# A minibinder meets a DUF3572 protein, side chain by side chain

The target is a DUF3572 domain-containing protein from Pseudomonadota.

Target sequence: MTMPAKVTSKTAEILALKGLAFLANSDGPLDRFMALSGAGADDLRDRAGEPEFLAAVMDFLMSDEDLLMAFCDEASIDPRDVQMARMALPGA

Starting minibinder: SDGDYREAARIADEIDEALKGVSNPEDKGALEWLAEQIRRLVREIEESDDEEEKREAREMLVALAKIAVYFLRKVGLRRLAERLKRVAERIAA

Structure prediction before any mutation:
Amino acid sequence: MTMPAKVTSKTAEILALKGLAFLANSDGPLDRFMALSGAGADDLRDRAGEPEFLAAVMDFLMSDEDLLMAFCDEASIDPRDVQMARMALPGA
Amino acid sequence: SDGDYREAARIADEIDEALKGVSNPEDKGALEWLAEQIRRLVREIEESDDEEEKREAREMLVALAKIAVYFLRKVGLRRLAERLKRVAERIAA
């Protein structure tokens, strides 16, 4: 049974912000994300609520299996939930 | 606990005061926004009657507080960073 997109979108937003926090508090990956995505520190003010920015965070996590597994272990989540949350964001 | 949420809001106010000495405009802007989000989420948690809304706001608060810790360290506000980290951990527990 499929849940409404707005409920799934809030869950995806929270998970992406948790992912961003994980990148920020790990050795080096936030800098790599910002370089690859073209994002600067000022993008938090303007883009942290944007589904496309949140999708980029999720895509970065999913692009590196070791990073994804570390995030999921820290957050106590199933990696399949990350993939499901990504599907709730644009560009899936 | 309620005391931890109030401490997070006090730290956000202290961040705004400490930012007067921060020169990098991007880091300053990010921390100003993060401090405002921390205060907003604390208000939402204190005012909401909906347990799901409170839970979501708590999770967002912890995530945003951890991002703020990164920027606080980056700009040299280490004591504030450590206080915020500890309160975020207590809120998450």
């Amino acid at each position: 049974m499929t849940m409404p997109a707005k409920v799934t979108s809030k869950t995806a937003e929270i998970l992406a912000l948790k992912g961003l926090a994980f990148l920020a508090n790990s050795d080096g990956p936030l800098d790599r994300f910002m370089a690859l995505s073209g994002a600067g520190a000022d993008d938090l003010r303007d883009r942290a609520g944007e589904p496309e920015f949140l999708a980029a965070v999720m895509d970065f996590l999913m692009s590196d299996e070791d990073l994804l597994m570390a995030f999921c272990d820290e957050a106590s989540i199933d990696p399949r939930d990350v993939q499901m949350a990504r599907m709730a964001l644009p560009g899936a | 606990s309620d005391g931890d949420y109030r401490e997070a809001a006090r730290i956000a106010d202290e961040i705004d005061e400490a930012l007067k000495g921060v020169s990098n405009p991007e880091d300053k802007g990010a921390l100003e926004w993060l401090a405002e989000q921390i205060r907003r989420l604390v208000r939402e948690i204190e005012e909401s009657d909906d347990e799901e809304e409170k839970r979501e706001a708590r999770e967002m608060l912890v995530a945003l507080a951890k991002i703020a810790v990164y920027f606080l360290r980056k700009v040299g506000l280490r004591r504030l960073a450590e206080r915020l980290k500890r309160v975020a951990e207590r809120i998450a527990a």

Every complex described here is a computed model, and every binding outcome is a prediction rather than a measurement.

## The contact faces of helices 2 and 3

Q: On binder helix 3, E56 rests against target K10 and I14, and F71 against target A41 and L44. Tighter or looser predicted binding after E56→Q and F71→W?

A: Looser, so the starting design remains our reference. Q56 keeps the same neighbors, but W71 loses target L44, and the salt bridge from binder E32 to target R45 disappears. Either the missing charge or the larger ring could be responsible.

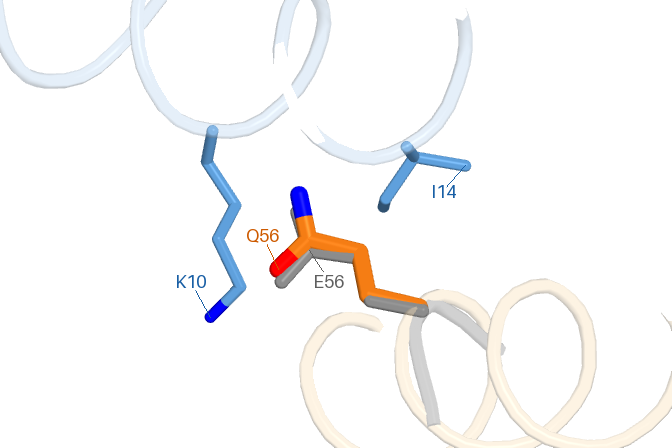
E56→Q beside target K10 and I14, with the old side chain in gray, the new one in orange and target residues in blue. Throughout, dashed lines are the polar contacts of just the one model drawn; the discussion ignores those that don't recur across predictions.

Q: W33, on binder helix 2, lies against target L44, R45 and A48. Does W33→K make a better or a worse binder?

A: A much worse one, by prediction, with no reliable placement on the target. A flexible lysine probably cannot replace the broad ring, and it brings positive charge toward target R45.

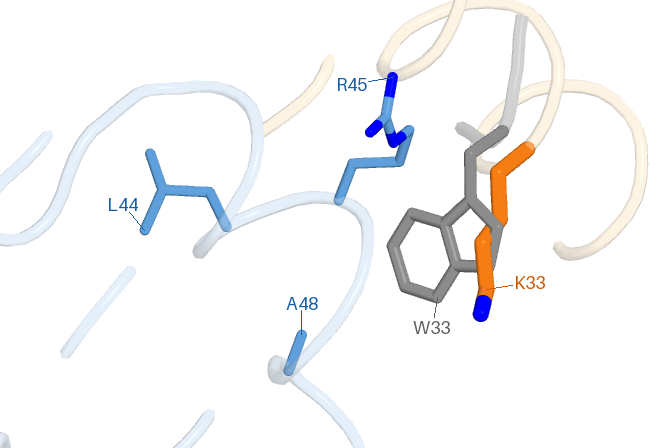
W33→K with target L44, R45 and A48.

Q: Binder L64, on helix 3, touches target L17. Is binding preserved in the L64→Q variant?

A: No, it is predicted to fall sharply. Q64 finds no lasting contact, and binder E32 loses its bridge to target R45, although binder K66 now meets target A21. A polar amide seems a poor partner for the target's leucine.

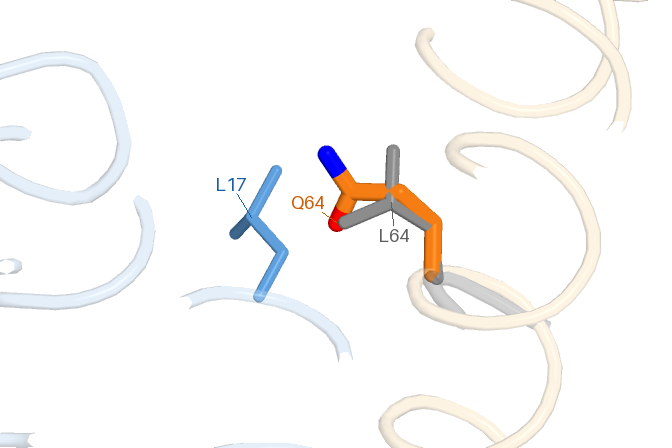
L64→Q next to target L17.

## Along helix 3

Q: Binder M60 touches target I14, binder L64 touches target L17, and binder Y70 meets target A24 and L30. What do M60→I, L64→Y and Y70→H together do to binding?

A: Predicted binding becomes stronger, and this variant is the new reference. I60 spans target I14 and L17, Y64 stays on target L17, and H70 keeps the tyrosine's neighbors while hydrogen bonding to the backbone of target A24. Binder K66 gains target A21, while binder E32 and A63 lose target R45 and K18, respectively. Wider packing and the hydrogen bond may both help, but their effects cannot be separated.

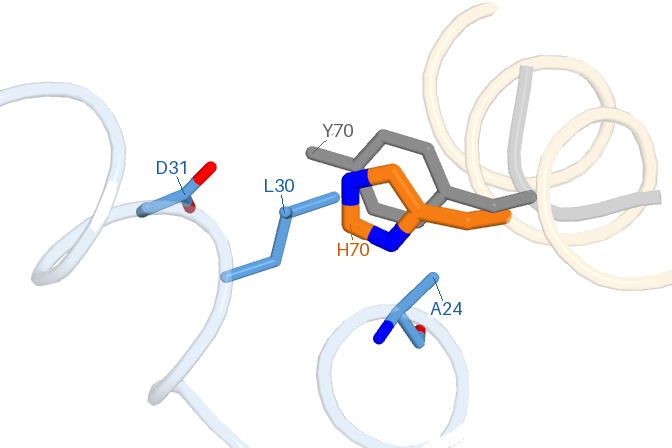
Y70→H with target A24, L30 and D31.

Q: Binder E56 lies against target K10 and I14, and binder A63 against target L17. Tighter or looser binding after E56→L and A63→M?

A: Far looser in the prediction, which yields no trustworthy bound arrangement. Methionine may be too big for the alanine's space, and leucine removes a negative charge beside target K10. Either could be costly.

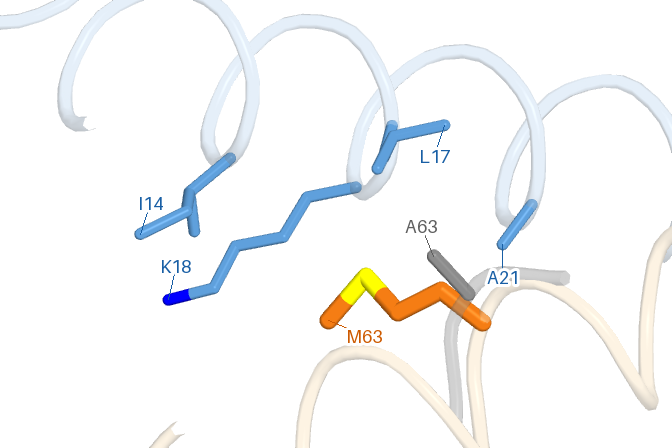
A63→M among target I14, L17, K18 and A21.

Q: Binder D27, on helix 2, grazes target A41. Binder Y64 touches target L17, and binder H70 meets target L30 while hydrogen bonding to target A24. Do D27→I, Y64→L and H70→Y give a better or a worse binder?

A: A worse one, as modelled. I27 stays peripheral, L64 only brushes target L17, and Y70 trades the backbone hydrogen bond for one to target D31. This suggests that Y64, H70 or both are useful, though I27 may share the blame.

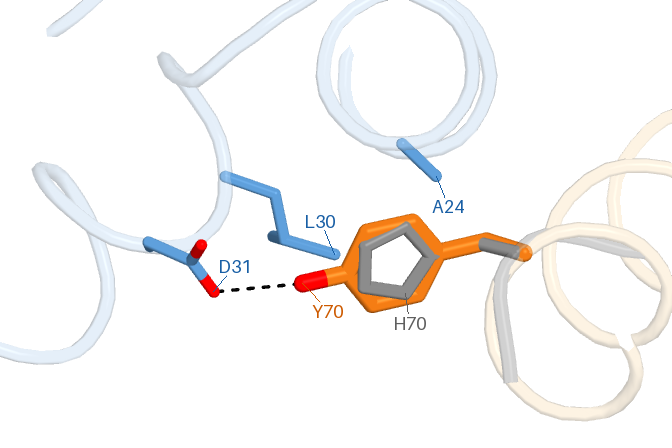
H70→Y with target A24, L30 and D31.

Q: Binder H70 sits against target A24 and L30, anchored by its backbone hydrogen bond to the former. Is binding preserved with H70→L alone?

A: No, predicted binding is greatly reduced, and no convincing complex emerges. Leucine's side chain cannot hydrogen bond and has no flat ring, so being hydrophobic is apparently not enough here.

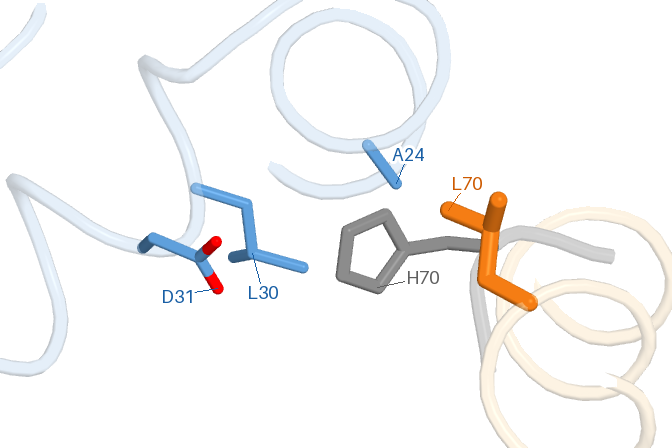
H70→L beside target A24, L30 and D31.

Q: Binder I60 covers target I14 and L17. What consequence does I60→D have?

A: Computed binding becomes much weaker. D60 keeps target L17 but loses target I14. Pressing a short, charged side chain against this oily patch probably strips away its water with little in return.

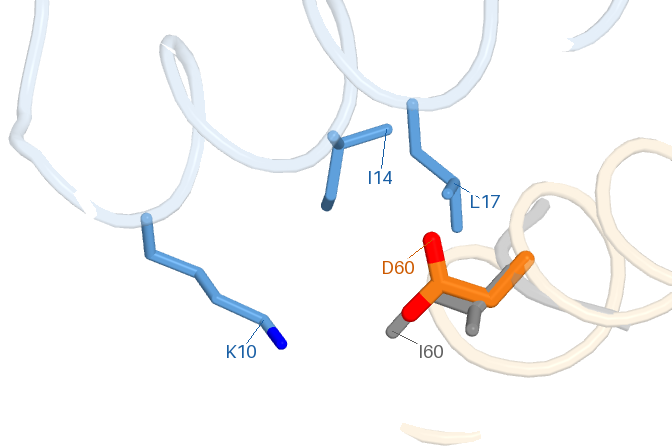
I60→D with target K10, I14 and L17.

Q: Binder K66 leans on target A21. Tighter or looser binding after K66→F?

A: Neither, really: the prediction is about level, and the reference keeps K66. F66 instead touches target N25, with a backbone hydrogen bond as well. The new contacts may simply offset the old one.

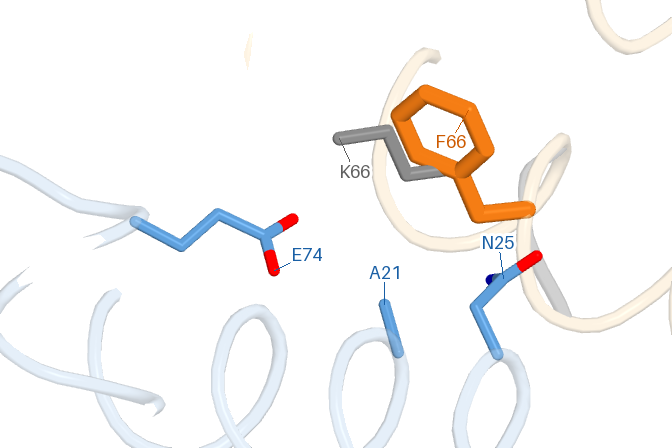
K66→F with target A21, N25 and E74.

## Helix 2 and the neighboring hydrophobic surface

Q: Binder A30, on helix 2, touches target A41. Does A30→L make a better or a worse binder?

A: A better one, by prediction, and it becomes the reference. The leucine reaches target A41, L44 and R45, probably filling space that alanine leaves empty. Its neighbors adjust: binder W33 gives up target L44, and binder F71 exchanges target A41 for M34. Binder K66 also gains a salt bridge to target E74.

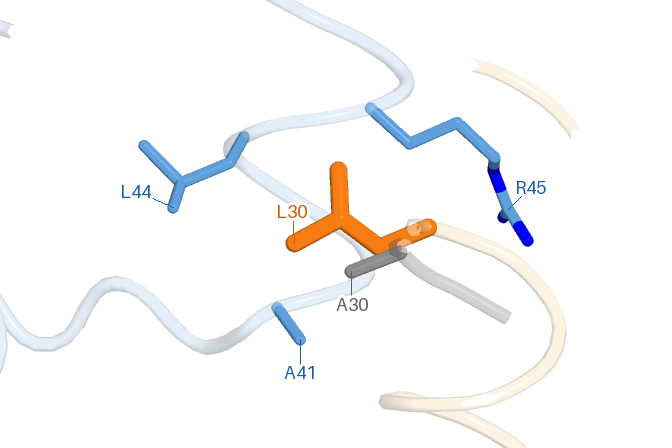
A30→L with target A41, L44 and R45.

Q: Binder I60 meets target I14 and L17, and binder I67 meets target L20 and A21. Is binding preserved with I60→Y and I67→F?

A: No, modelled binding drops steeply. Y60 adds a hydrogen bond to target E13, and F67 touches target L20, A24 and L44. However, binder K66 loses target A21 and E74, and binder F71 loses target M34. One or both rings may prop the helix out of position.

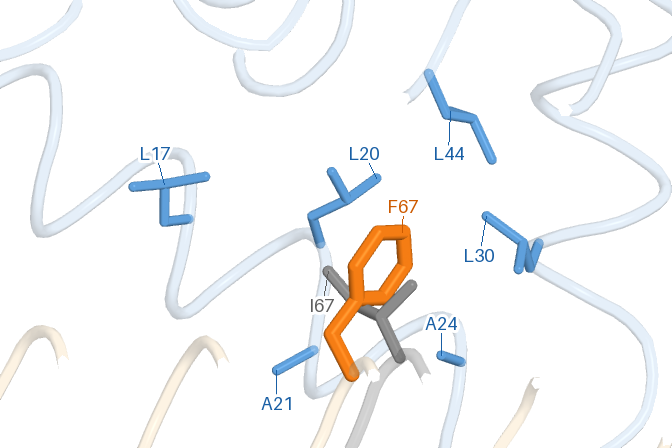
I67→F among target L17, L20, A21, A24, L30 and L44.

Q: Binder H70 contacts target A24 and L30 and hydrogen bonds to the target backbone. What does H70→W do to binding?

A: It is predicted to become much weaker. W70 touches target A24, L30 and D31 but makes no hydrogen bond. Histidine and tyrosine each make one here, so the site seems to favor a ring that can position a polar group well.

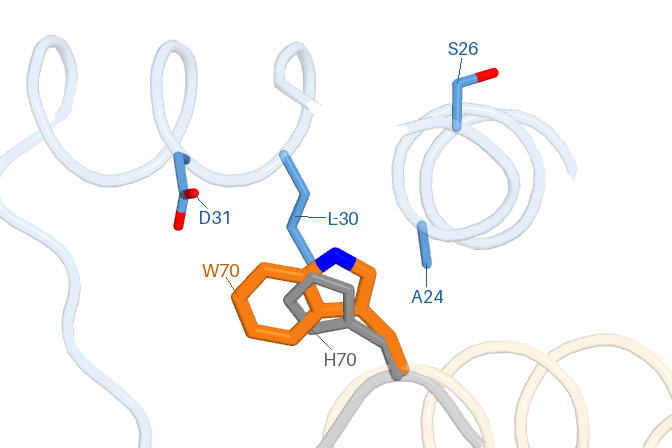
H70→W with target A24, S26, L30 and D31.

Q: The binder's L30 nestles against target A41, L44 and R45. Tighter or looser binding after L30→F?

A: Much looser, the prediction says. F30 touches the same residues, so the contacts do not explain the loss. A space that suits leucine may be too tight for a rigid ring.

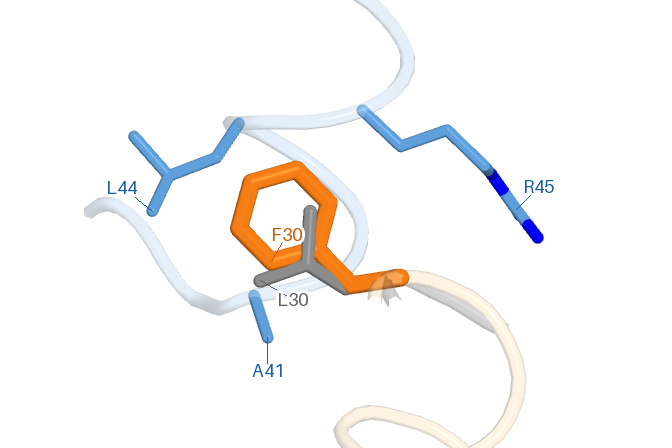
Binder L30→F beside target A41, L44 and R45.

## Around target I14 and K18

Q: Binder D27 skims target A41, while binder I60 rests on target I14 and L17. Do D27→R and I60→R give a better or a worse binder?

A: A worse one, as computed. R27 remains marginal, R60 keeps both neighbors, and binder K74 gains a salt bridge to target D31. Arginine's long carbon stem may partly stand in for isoleucine, which would fit a milder loss than with aspartate, though the paired replacement leaves this uncertain.

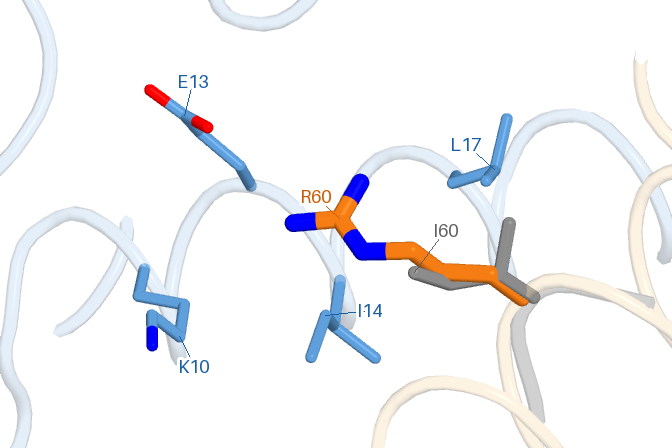
I60→R with target K10, E13, I14 and L17.

Q: Binder E59 has only glancing contact with target M1, I14 and K18, while binder F71 sits against target L30, M34 and L44. Is binding preserved with E59→I and F71→N?

A: No, it is predicted to be far weaker, and the binder has no dependable position on the target. Removing the aromatic ring from a hydrophobic cluster is the likelier cause, although neither replacement is tested alone.

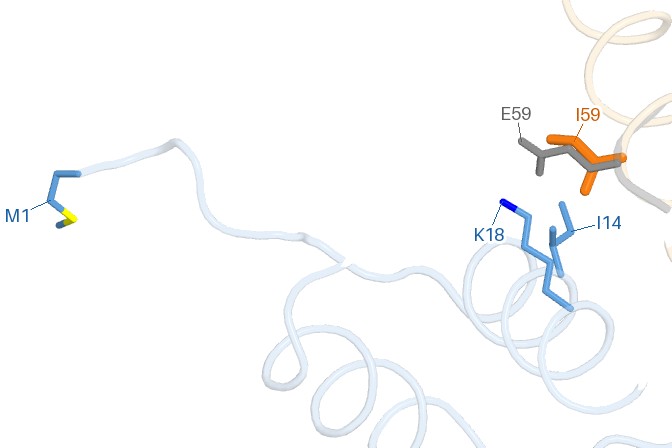
E59→I with target M1, I14 and K18.

Q: Binder I60 touches target I14 and L17. What consequence does switching to its isomer, I60→L, have?

A: Predicted binding becomes weaker. L60 keeps both contacts, but binder A63 loses target L17. The two side chains have the same size and similar hydrophobicity, so the position of the branch probably matters.

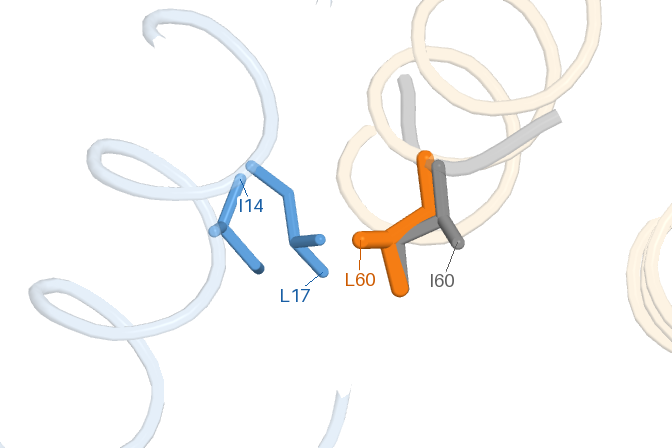
I60→L beside target I14 and L17.

Q: Binder E59 lightly brushes target M1, I14 and K18. Tighter or looser binding after E59→P?

A: Looser, in the model. P59 settles against target I14, but binder E56 loses a salt bridge to target K10. Proline lacks the backbone NH that helices use for hydrogen bonding, so it may distort this stretch.

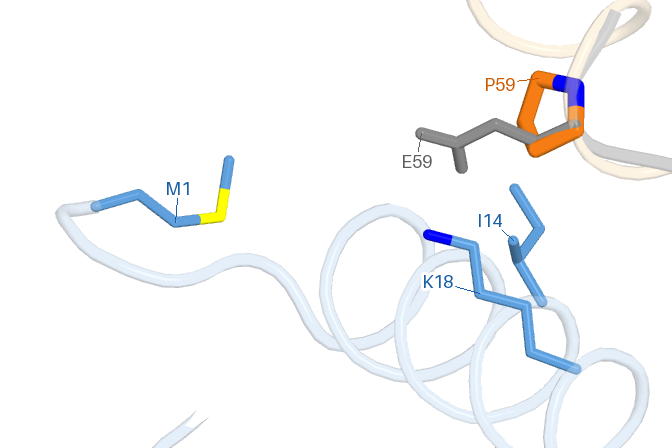
E59→P with target M1, I14 and K18.

## Near target D42 and A21

Q: Binder E26 lies against target D42, putting like charges together. Binder K66 touches target A21 and forms a salt bridge with target E74. Do E26→S and K66→I make a better or a worse binder?

A: A better one, by prediction, and both replacements enter the reference. S26 hydrogen bonds to target D42, and I66 contacts target A21 and N25. Relief of the repulsion, the new packing or both apparently outweigh the lost salt bridge.

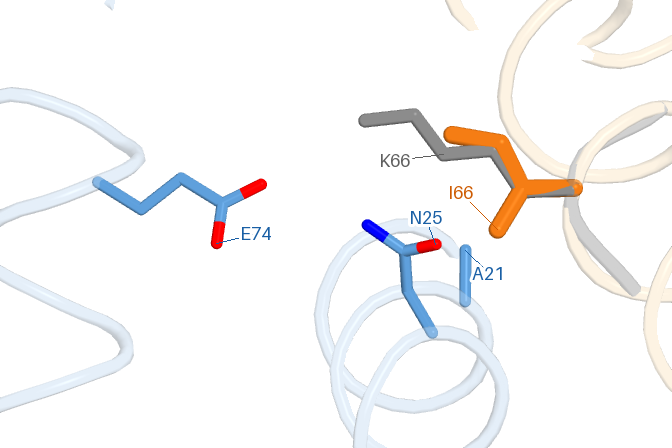
K66→I with target A21, N25 and E74.

Q: Binder G29 hardly reaches target R45, and binder A63 touches target L17. Is binding preserved with G29→D and A63→N?

A: No, predicted binding is greatly reduced. D29 forms a salt bridge with target R45 but sits near the negative target D42. N63 touches target L17, K18 and A21, and binder E59 pairs with target K18. Meanwhile, binder W33 loses target A48, binder I60 loses target I14, and binder H70 loses its hydrogen bond. Repulsion at 29 or crowding at 63 may shift the whole binder.

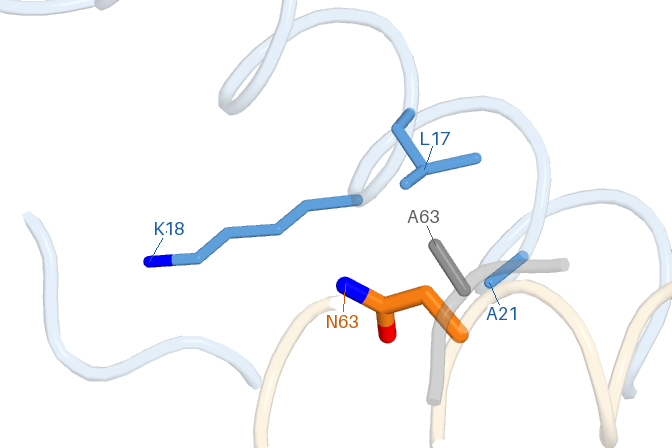
A63→N with target L17, K18 and A21.

## The whole interface

The best design carries E26→S, A30→L, M60→I, L64→Y, K66→I and Y70→H. It is predicted to bind far better than the starting design, and its interface is modelled with confidence.

Final sequence: SDGDYREAARIADEIDEALKGVSNPSDKGLLEWLAEQIRRLVREIEESDDEEEKREAREILVAYAIIAVHFLRKVGLRRLAERLKRVAERIAA

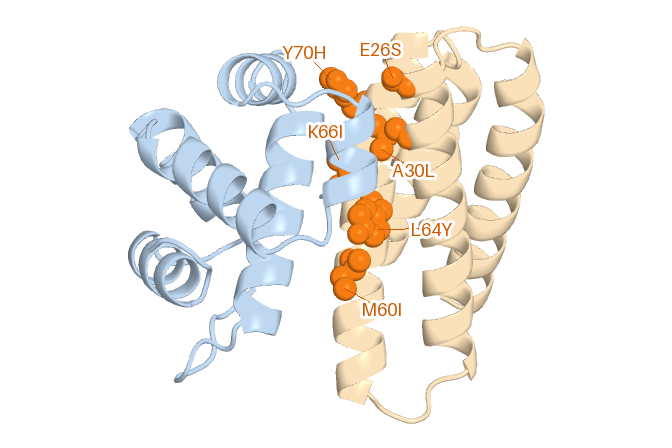
The final complex, with the target in pale blue, the binder in pale orange and side chains that differ from the start as orange spheres.

The predictions favor a closely fitted hydrophobic face. On binder helix 3, that means isoleucine at 60 over target I14 and L17, a small alanine at 63, tyrosine at 64, isoleucine at 67 against target L20 and A21, and phenylalanine at 71 against target L30, M34 and L44. On helix 2, leucine at 30 and tryptophan at 33 cover the target from A41 to A48. Binder position 66 is more tolerant, with isoleucine in the best design.

Around that face, they favor well-matched polar groups: binder H70 for the backbone of target A24, binder S26 for target D42, and binder E56 for target K10. The preferences at 26, 56, 63, 67 and 71, and for tyrosine over leucine at 64, rest on combined replacements and are less certain.

The models argue against charge at binder positions 33 and 60, polar amides at 64 and probably 71, proline at 59, and probably acids near target D42. They also disfavor leucine or tryptophan at 70 and bulk beyond what a site seems to hold, such as phenylalanine at 30. Against this target, a side chain's shape and chemistry appear to matter more than how many residues it touches.